The target was the divalent-cation tolerance protein CutA from Thiofilum: MTANHLILLTSWPDLTAAQQAAKLFVEQHLAACVKLIPQAQSFYIWDNQLEESTETILIIKTTQQQYQALQETLIRIHPYQVPELIGYPASHGLPAYLAWIEQSTQ

The starting binder was a nanobody of 117 residues: QVQLAESGGGLVQPGGSLRLSCSASGGDFSKYALGWYRQAPGKQRELVASIYPRVDDYTNYADSVKGRFTISRDNVEKRVYLEMNNLKPEDTAVYYCNAIEYRRRYWGQGTQVTVSS

The predicted pose of the binder on its target:
Amino acid sequence: MTANHLILLTSWPDLTAAQQAAKLFVEQHLAACVKLIPQAQSFYIWDNQLEESTETILIIKTTQQQYQALQETLIRIHPYQVPELIGYPASHGLPAYLAWIEQSTQ
Amino acid sequence: QVQLAESGGGLVQPGGSLRLSCSASGGDFSKYALGWYRQAPGKQRELVASIYPRVDDYTNYADSVKGRFTISRDNVEKRVYLEMNNLKPEDTAVYYCNAIEYRRRYWGQGTQVTVSS
């Protein structure tokens, strides 16, 4: 069904660092696929001030089985003290694609 | 408030070496994610090397500088360094020191590196 497959979102301050993280996640079978979207604008309140920054968004396809190892690796390599990492279960997916995600995260 | 100051830039011939230094004041230096960035005229600022405050001081390098550049930090002197060897004309840029405290970025004013015969 959908509980085993995850879509994760994380934001990185630099495209180069994001690319290296993406390669690591895929090479270590922590993720099946990582898509990078550079030049995202982020707005948030920090220290009572409206902040704006440019970040690279990573969209990560993985499994519940790999989530903890992925999180541990991300914390180790991410420049922020509290990295953004939010996940959603894939509620629907093409069966062959979901099987591919499982096979790629072994 | 974190303040950063770079030094060590200059003019060097191809194949030469330079060592950039960045001093930091304010904040807790031992917790910063530190990096060197560069910006050539007409190009976007790019990450060159980073060093993060993990157990093993995780380092990261742009592909174009791997094997030639080395980043290091000195928590006692509150400095981050960039050793640049085998310099090439394409390394010509303004080099900026960067620190990340939590999610907030701090930048130095930059130091010019010019590689030319």

Residues are numbered sequentially along each chain, not by an antibody scheme. All structures and binding outcomes were predictions from models of the interface, not measurements.

The site on CutA combined the loop around P13 and D14, the helix bearing Q20, a stretch from I75 to V82 that ran from helix into loop, and strands carrying W46, E51 and E55. The nanobody's CDR1 met target P79 and Q81, CDR2 lay along I75 to P79, and CDR3 spanned the loops and strands. Framework residues reached target D14, T16 and Q20. Each design was made from, and compared with, the best one so far, called the current lead.

## Design 1: position 104

The first mutation was R to H at position 104 in CDR3, where arginine lay against target W46 and formed a salt bridge with E51. It was predicted to strengthen binding, and the design became the current lead. Histidine contacted both residues and hydrogen-bonded to E51, while binder Y58 and T59 gained hydrogen bonds to target Q20. A compact polar ring may have fitted beside the tryptophan better than a flexible chain.

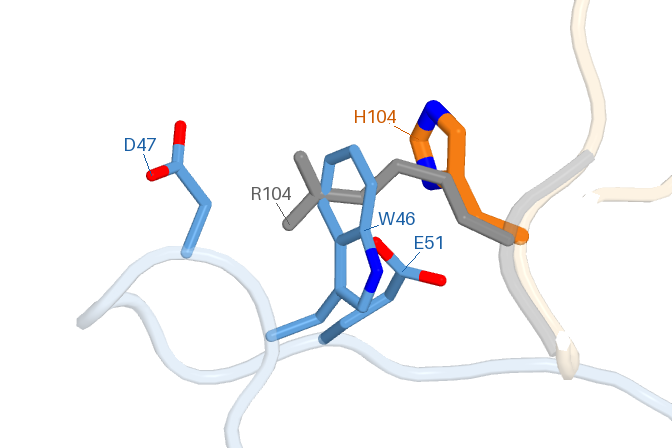
R to H at position 104, with the old side chain gray, the new one orange, and target W46, D47 and E51 blue. Here and below, any dashes link polar atoms that lie close in one sampled model; the text follows the consensus of the predictions, so the two can differ.

## Design 2: position 105

R to F at position 105 replaced a CDR3 arginine that bonded to the backbone of target P13 and paired with D14. Computed binding was essentially unchanged, and the mutation was not kept. Phenylalanine rested on P13, so nonpolar contact with the proline may have offset the lost polar interactions.

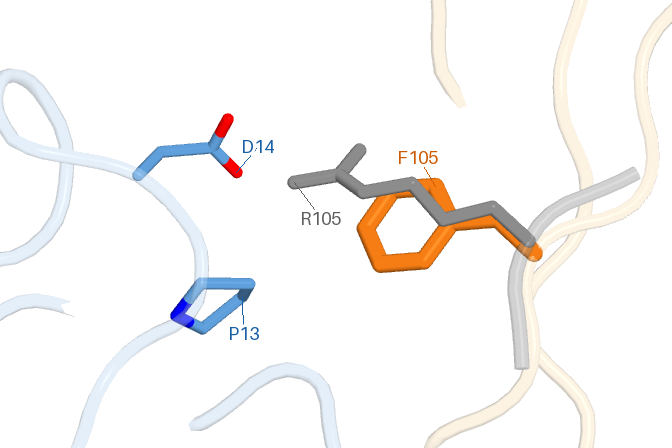
R to F at position 105, beside target P13 and D14.

## Design 3: position 103

Binder R103, in CDR3, contacted target Y44 and Y80 and formed a salt bridge with E55. With R to I at position 103, computed binding went down. Isoleucine still touched these residues but offered no charge to the glutamate, which probably explained the loss.

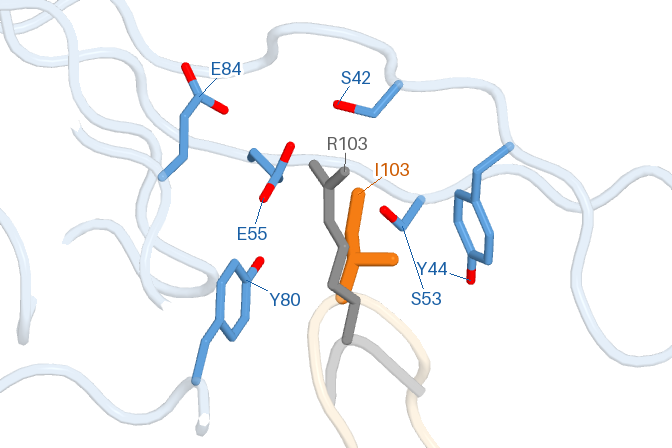
R to I at position 103, among target Y44, E55, Y80 and E84.

## Design 4: position 102

Y to I at position 102 removed a CDR3 tyrosine that lay against target V82 and bonded through its backbone to Q81. The design was predicted to bind more weakly. Isoleucine contacted target W46 and Q81, with a bond between its backbone and that of Q81. These contacts apparently did not make up for leaving V82.

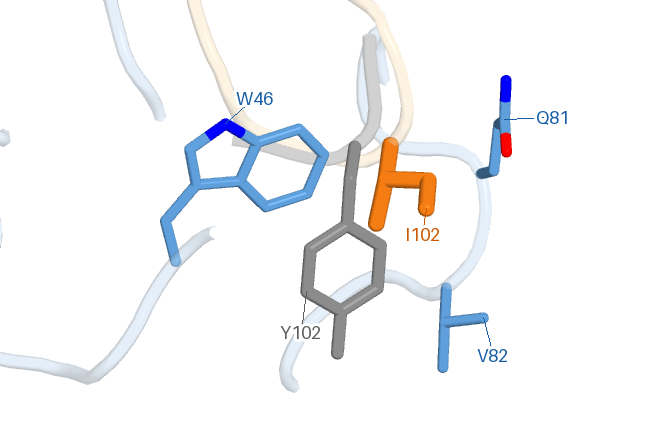
Y to I at position 102, near target W46, Q81 and V82.

## Design 5: position 103

R to N at position 103 put a short amide in place of the arginine that reached target Y44, E55 and Y80. This mutation was predicted to weaken binding. Asparagine retained only the Y80 contact, and binder H104 lost its hydrogen bond to target E51. Polarity alone seemed a poor substitute for length and positive charge.

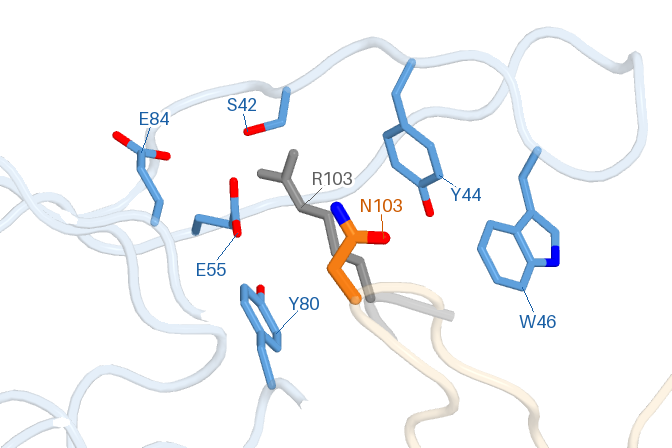
R to N at position 103, with target Y44, W46, E55 and Y80.

## Design 6: position 58

In CDR2, Y to S at position 58 removed a tyrosine that leaned on target Q20 and I77 and hydrogen-bonded to Q20. Computed binding fell. Serine made no lasting contact, and binder T59 and N60 lost their bonds to Q20, suggesting that the ring also helped seat the adjoining segment.

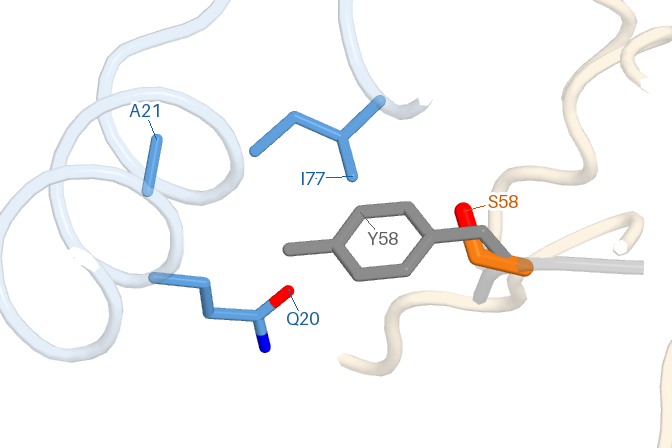
Y to S at position 58, facing target Q20, A21 and I77.

## Design 7: positions 55 and 100

This design combined V to R at position 55 in CDR2 with I to A at position 100 in CDR3. The valine had no consistent partner, whereas the isoleucine sat against target P13 and Y80. The design was predicted to bind far worse. It could not be placed reliably on the target, so its contacts were unknown. Lost hydrophobic packing was a plausible cause, but the added arginine could also have been responsible.

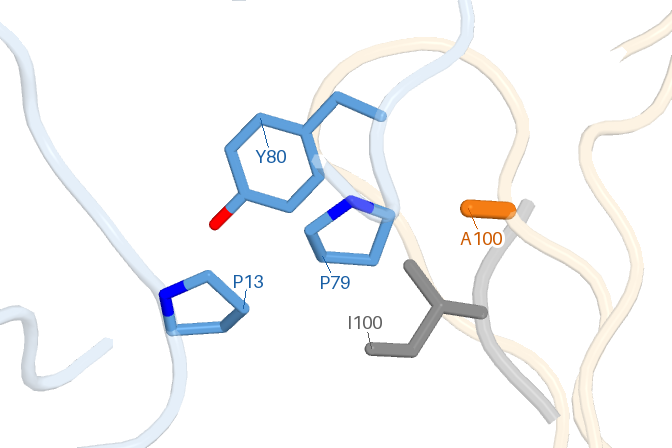
I to A at position 100, with target P13, P79 and Y80.

## Design 8: position 32

Y to F at position 32 took the hydroxyl from a CDR1 residue that only grazed target Q81. Predicted binding stayed about level, and the current lead was retained. Phenylalanine had no persistent target contact, consistent with a peripheral position.

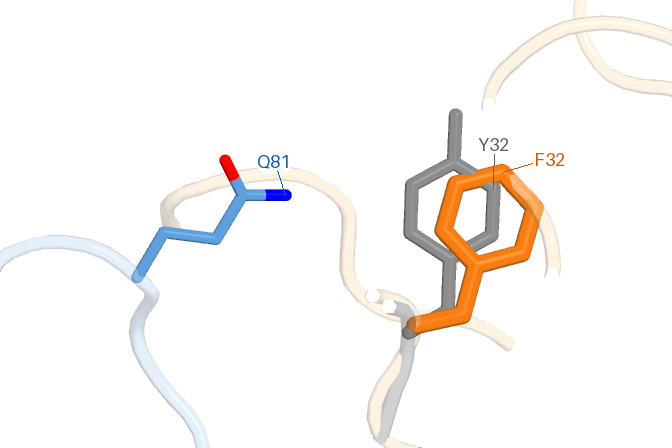
Y to F at position 32, near target Q81.

## Design 9: position 106

At the end of CDR3, Y to A at position 106 removed a ring in marginal contact with target W46. The result was predicted to bind more weakly. Alanine did not engage the target, and binder Y58, T59 and N60 lost contacts with the Q20 helix. The local contacts did not explain the result, although the tyrosine may have supported the shape of CDR3.

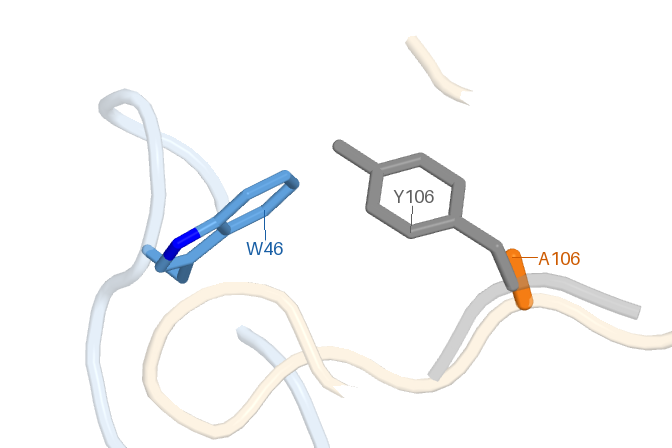
Y to A at position 106, near target W46.

## Design 10: position 102

Y to N at position 102 replaced the tyrosine that touched target V82 and made a backbone bond to Q81. Computed binding went up, making this design the current lead. Asparagine preserved that bond, lay against Q81 and used its side chain to hydrogen-bond to the backbone of Q81 and V82. Its short amide probably satisfied backbone groups that neither the tyrosine nor the isoleucine side chain had bonded to.

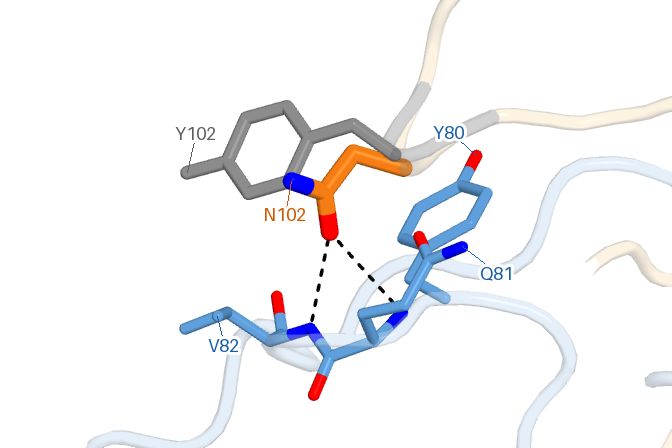
Y to N at position 102, alongside target Y80, Q81 and V82.

## Design 11: position 101

Binder E101, in CDR3, rested against target W46. E to F at position 101 was predicted to weaken binding. Phenylalanine contacted target Q81 instead, and binder N102 lost its backbone bond to Q81 and its bond to V82. The bulky ring appeared to disturb its neighbor's hydrogen bonding.

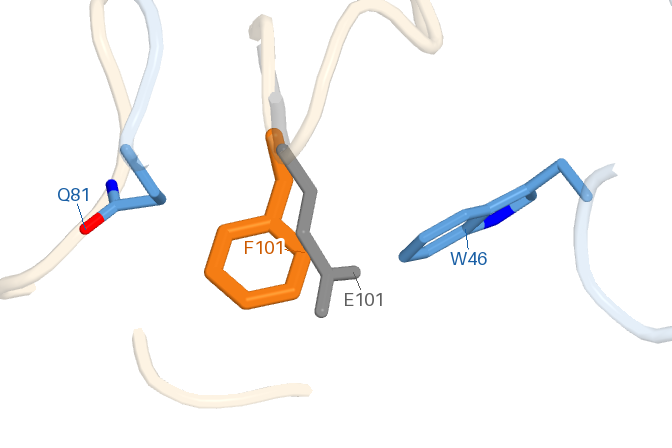
E to F at position 101, with target W46 and Q81.

## Design 12: position 100

I to L at position 100 moved the branch point of the side chain lying on target P13 and Y80. The design was predicted to bind more tightly and became the current lead. Leucine kept those contacts, reached target P79 and made a backbone hydrogen bond to Q81, while binder N102 gained contact with target Y80. Branching farther from the backbone may have let CDR3 settle closer to this loop.

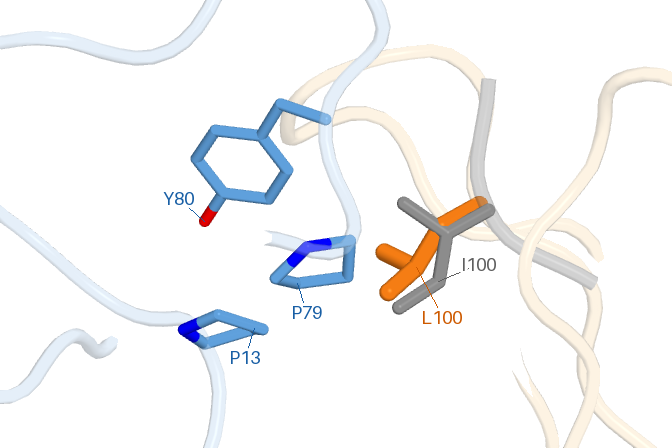
I to L at position 100, against target P13, P79 and Y80.

## Design 13: positions 31 and 52

K to R at position 31 in CDR1 came with Y to V at position 52 in CDR2. The lysine's backbone bonded to target Q81, and the tyrosine covered target I77, H78 and P79. The pair was predicted to strengthen binding, and both mutations were carried forward. The new residues kept the same partners, and binder R54 lost a bond to the backbone of target R76. The contacts thus left the gain unexplained, and neither mutation could be credited alone.

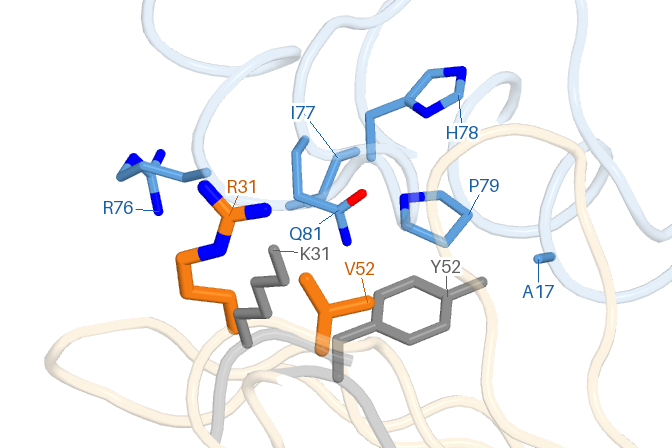
Y to V at position 52 and K to R at position 31, with target I77, H78, P79 and Q81.

## Design 14: positions 54 and 104

Lysine entered twice, through R to K at position 54 and H to K at position 104. The CDR2 arginine bonded to the backbone of target I75 and H78 and touched R76, while the histidine bonded to and lay against target W46 and E51. Computed binding went down. Binder K54 reproduced the arginine's contacts, but K104 only brushed its partners. This pointed toward position 104, though neither mutation was tested separately.

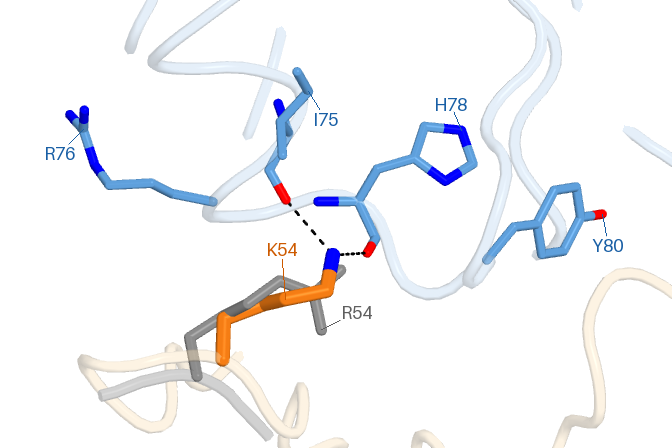
R to K at position 54, beside target I75, R76 and H78.

## Design 15: position 103

R to Y at position 103 replaced an arginine that now formed salt bridges with target E55 and E84, besides contacting Y44 and Y80. The design was predicted to bind worse. Tyrosine touched only Y44 and E55. Like isoleucine and asparagine, it lacked the positive charge that this acidic patch seemed to favor.

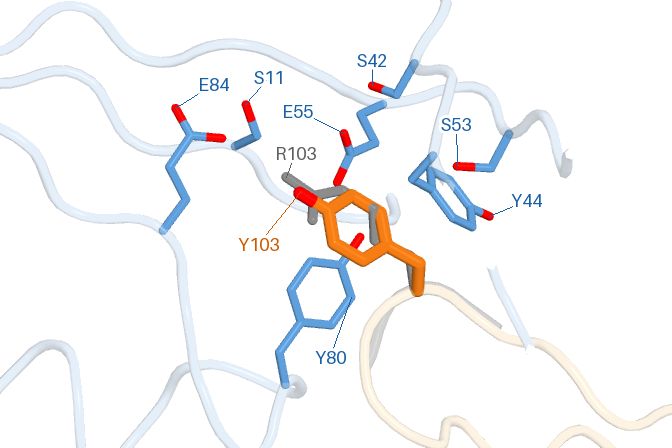
R to Y at position 103, among target Y44, E55, Y80 and E84.

## Design 16: positions 31 and 105

This design paired R to G at position 31 with R to N at position 105. The first arginine made a backbone bond to target Q81, and the second engaged target P13 and D14. Weaker binding was predicted. Glycine kept the backbone bond, but asparagine found no stable partner, and binder Y37 lost its hold on D14. Position 105 was the likelier cause, since asparagine lacked even the P13 contact that phenylalanine had kept, but added flexibility from glycine could not be excluded.

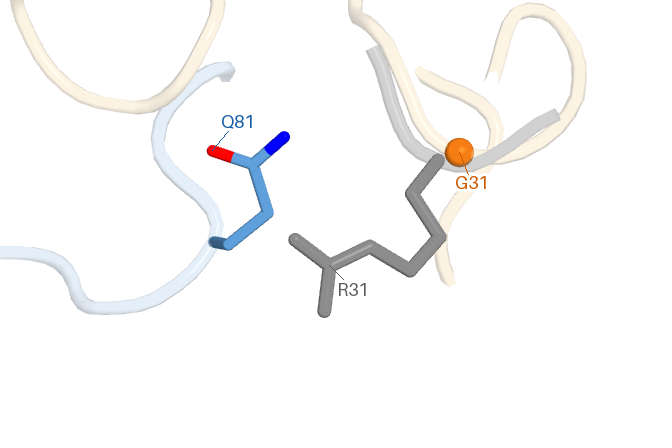
R to G at position 31, near target Q81.

## Design 17: position 58

Y to Q at position 58 exchanged the ring lying on target Q20 and I77 for a flexible amide. Computed binding dropped. Glutamine touched only I77, while binder V52 lost contact with target I77 and H78, and binder T59 lost its bond to Q20. As with serine, removing the ring seemed to loosen neighboring contacts.

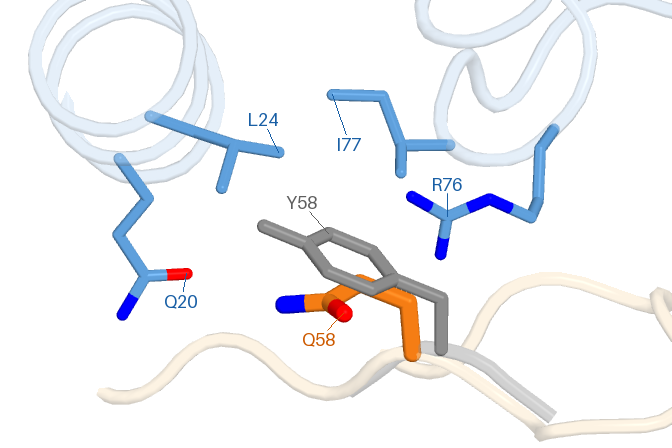
Y to Q at position 58, with target Q20, L24, R76 and I77.

## Design 18: position 58

Y to F at position 58 removed only the hydroxyl of the tyrosine that bonded to target Q20 and leaned on Q20 and I77. The design was predicted to bind about as well, and tyrosine was retained. Phenylalanine lay against both residues without the hydrogen bond, suggesting that the ring mattered more than the hydroxyl.

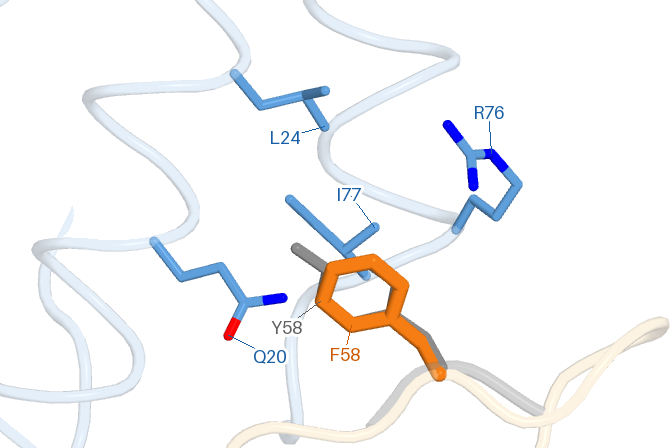
Y to F at position 58, with target Q20, L24, R76 and I77.

## The resulting interface

The best design overall was design 13: QVQLAESGGGLVQPGGSLRLSCSASGGDFSRYALGWYRQAPGKQRELVASIVPRVDDYTNYADSVKGRFTISRDNVEKRVYLEMNNLKPEDTAVYYCNALENRHRYWGQGTQVTVSS

It carried K to R at position 31, Y to V at position 52, I to L at position 100, Y to N at position 102 and R to H at position 104. It was predicted to bind far more tightly than the starting nanobody, and its interface was modeled with confidence.

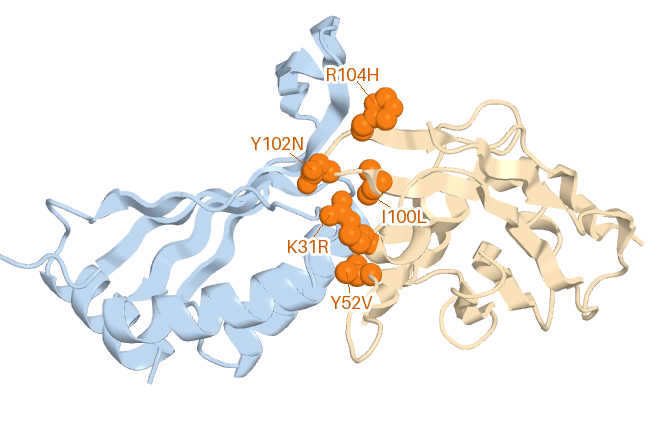
The final complex, with CutA pale blue, the nanobody pale orange and the side chains that differ from the start as orange spheres.

The predictions favored a CDR3 matched to several kinds of surface. Leucine at position 100 suited target P13, P79 and Y80, asparagine at 102 suited the backbone of Q81 and V82, and histidine at 104 suited W46 and E51. Arginine at 103, paired with target E55 and E84, was preferred to every replacement tried. Position 105 accepted arginine or phenylalanine, both of which engaged target P13. In CDR2, the predictions favored an aromatic ring at 58 against target Q20 and I77, while binder R54 held the target backbone nearby. Valine at 52 and arginine at 31 were supported only as a pair.

The changes to avoid, on these predictions, were neutral residues at 103, loss of the ring at 58, phenylalanine at 101, isoleucine at 102 and alanine at 106. Alanine at 100, lysine at 104 and asparagine at 105 were also suspect, although each was tested only alongside another mutation.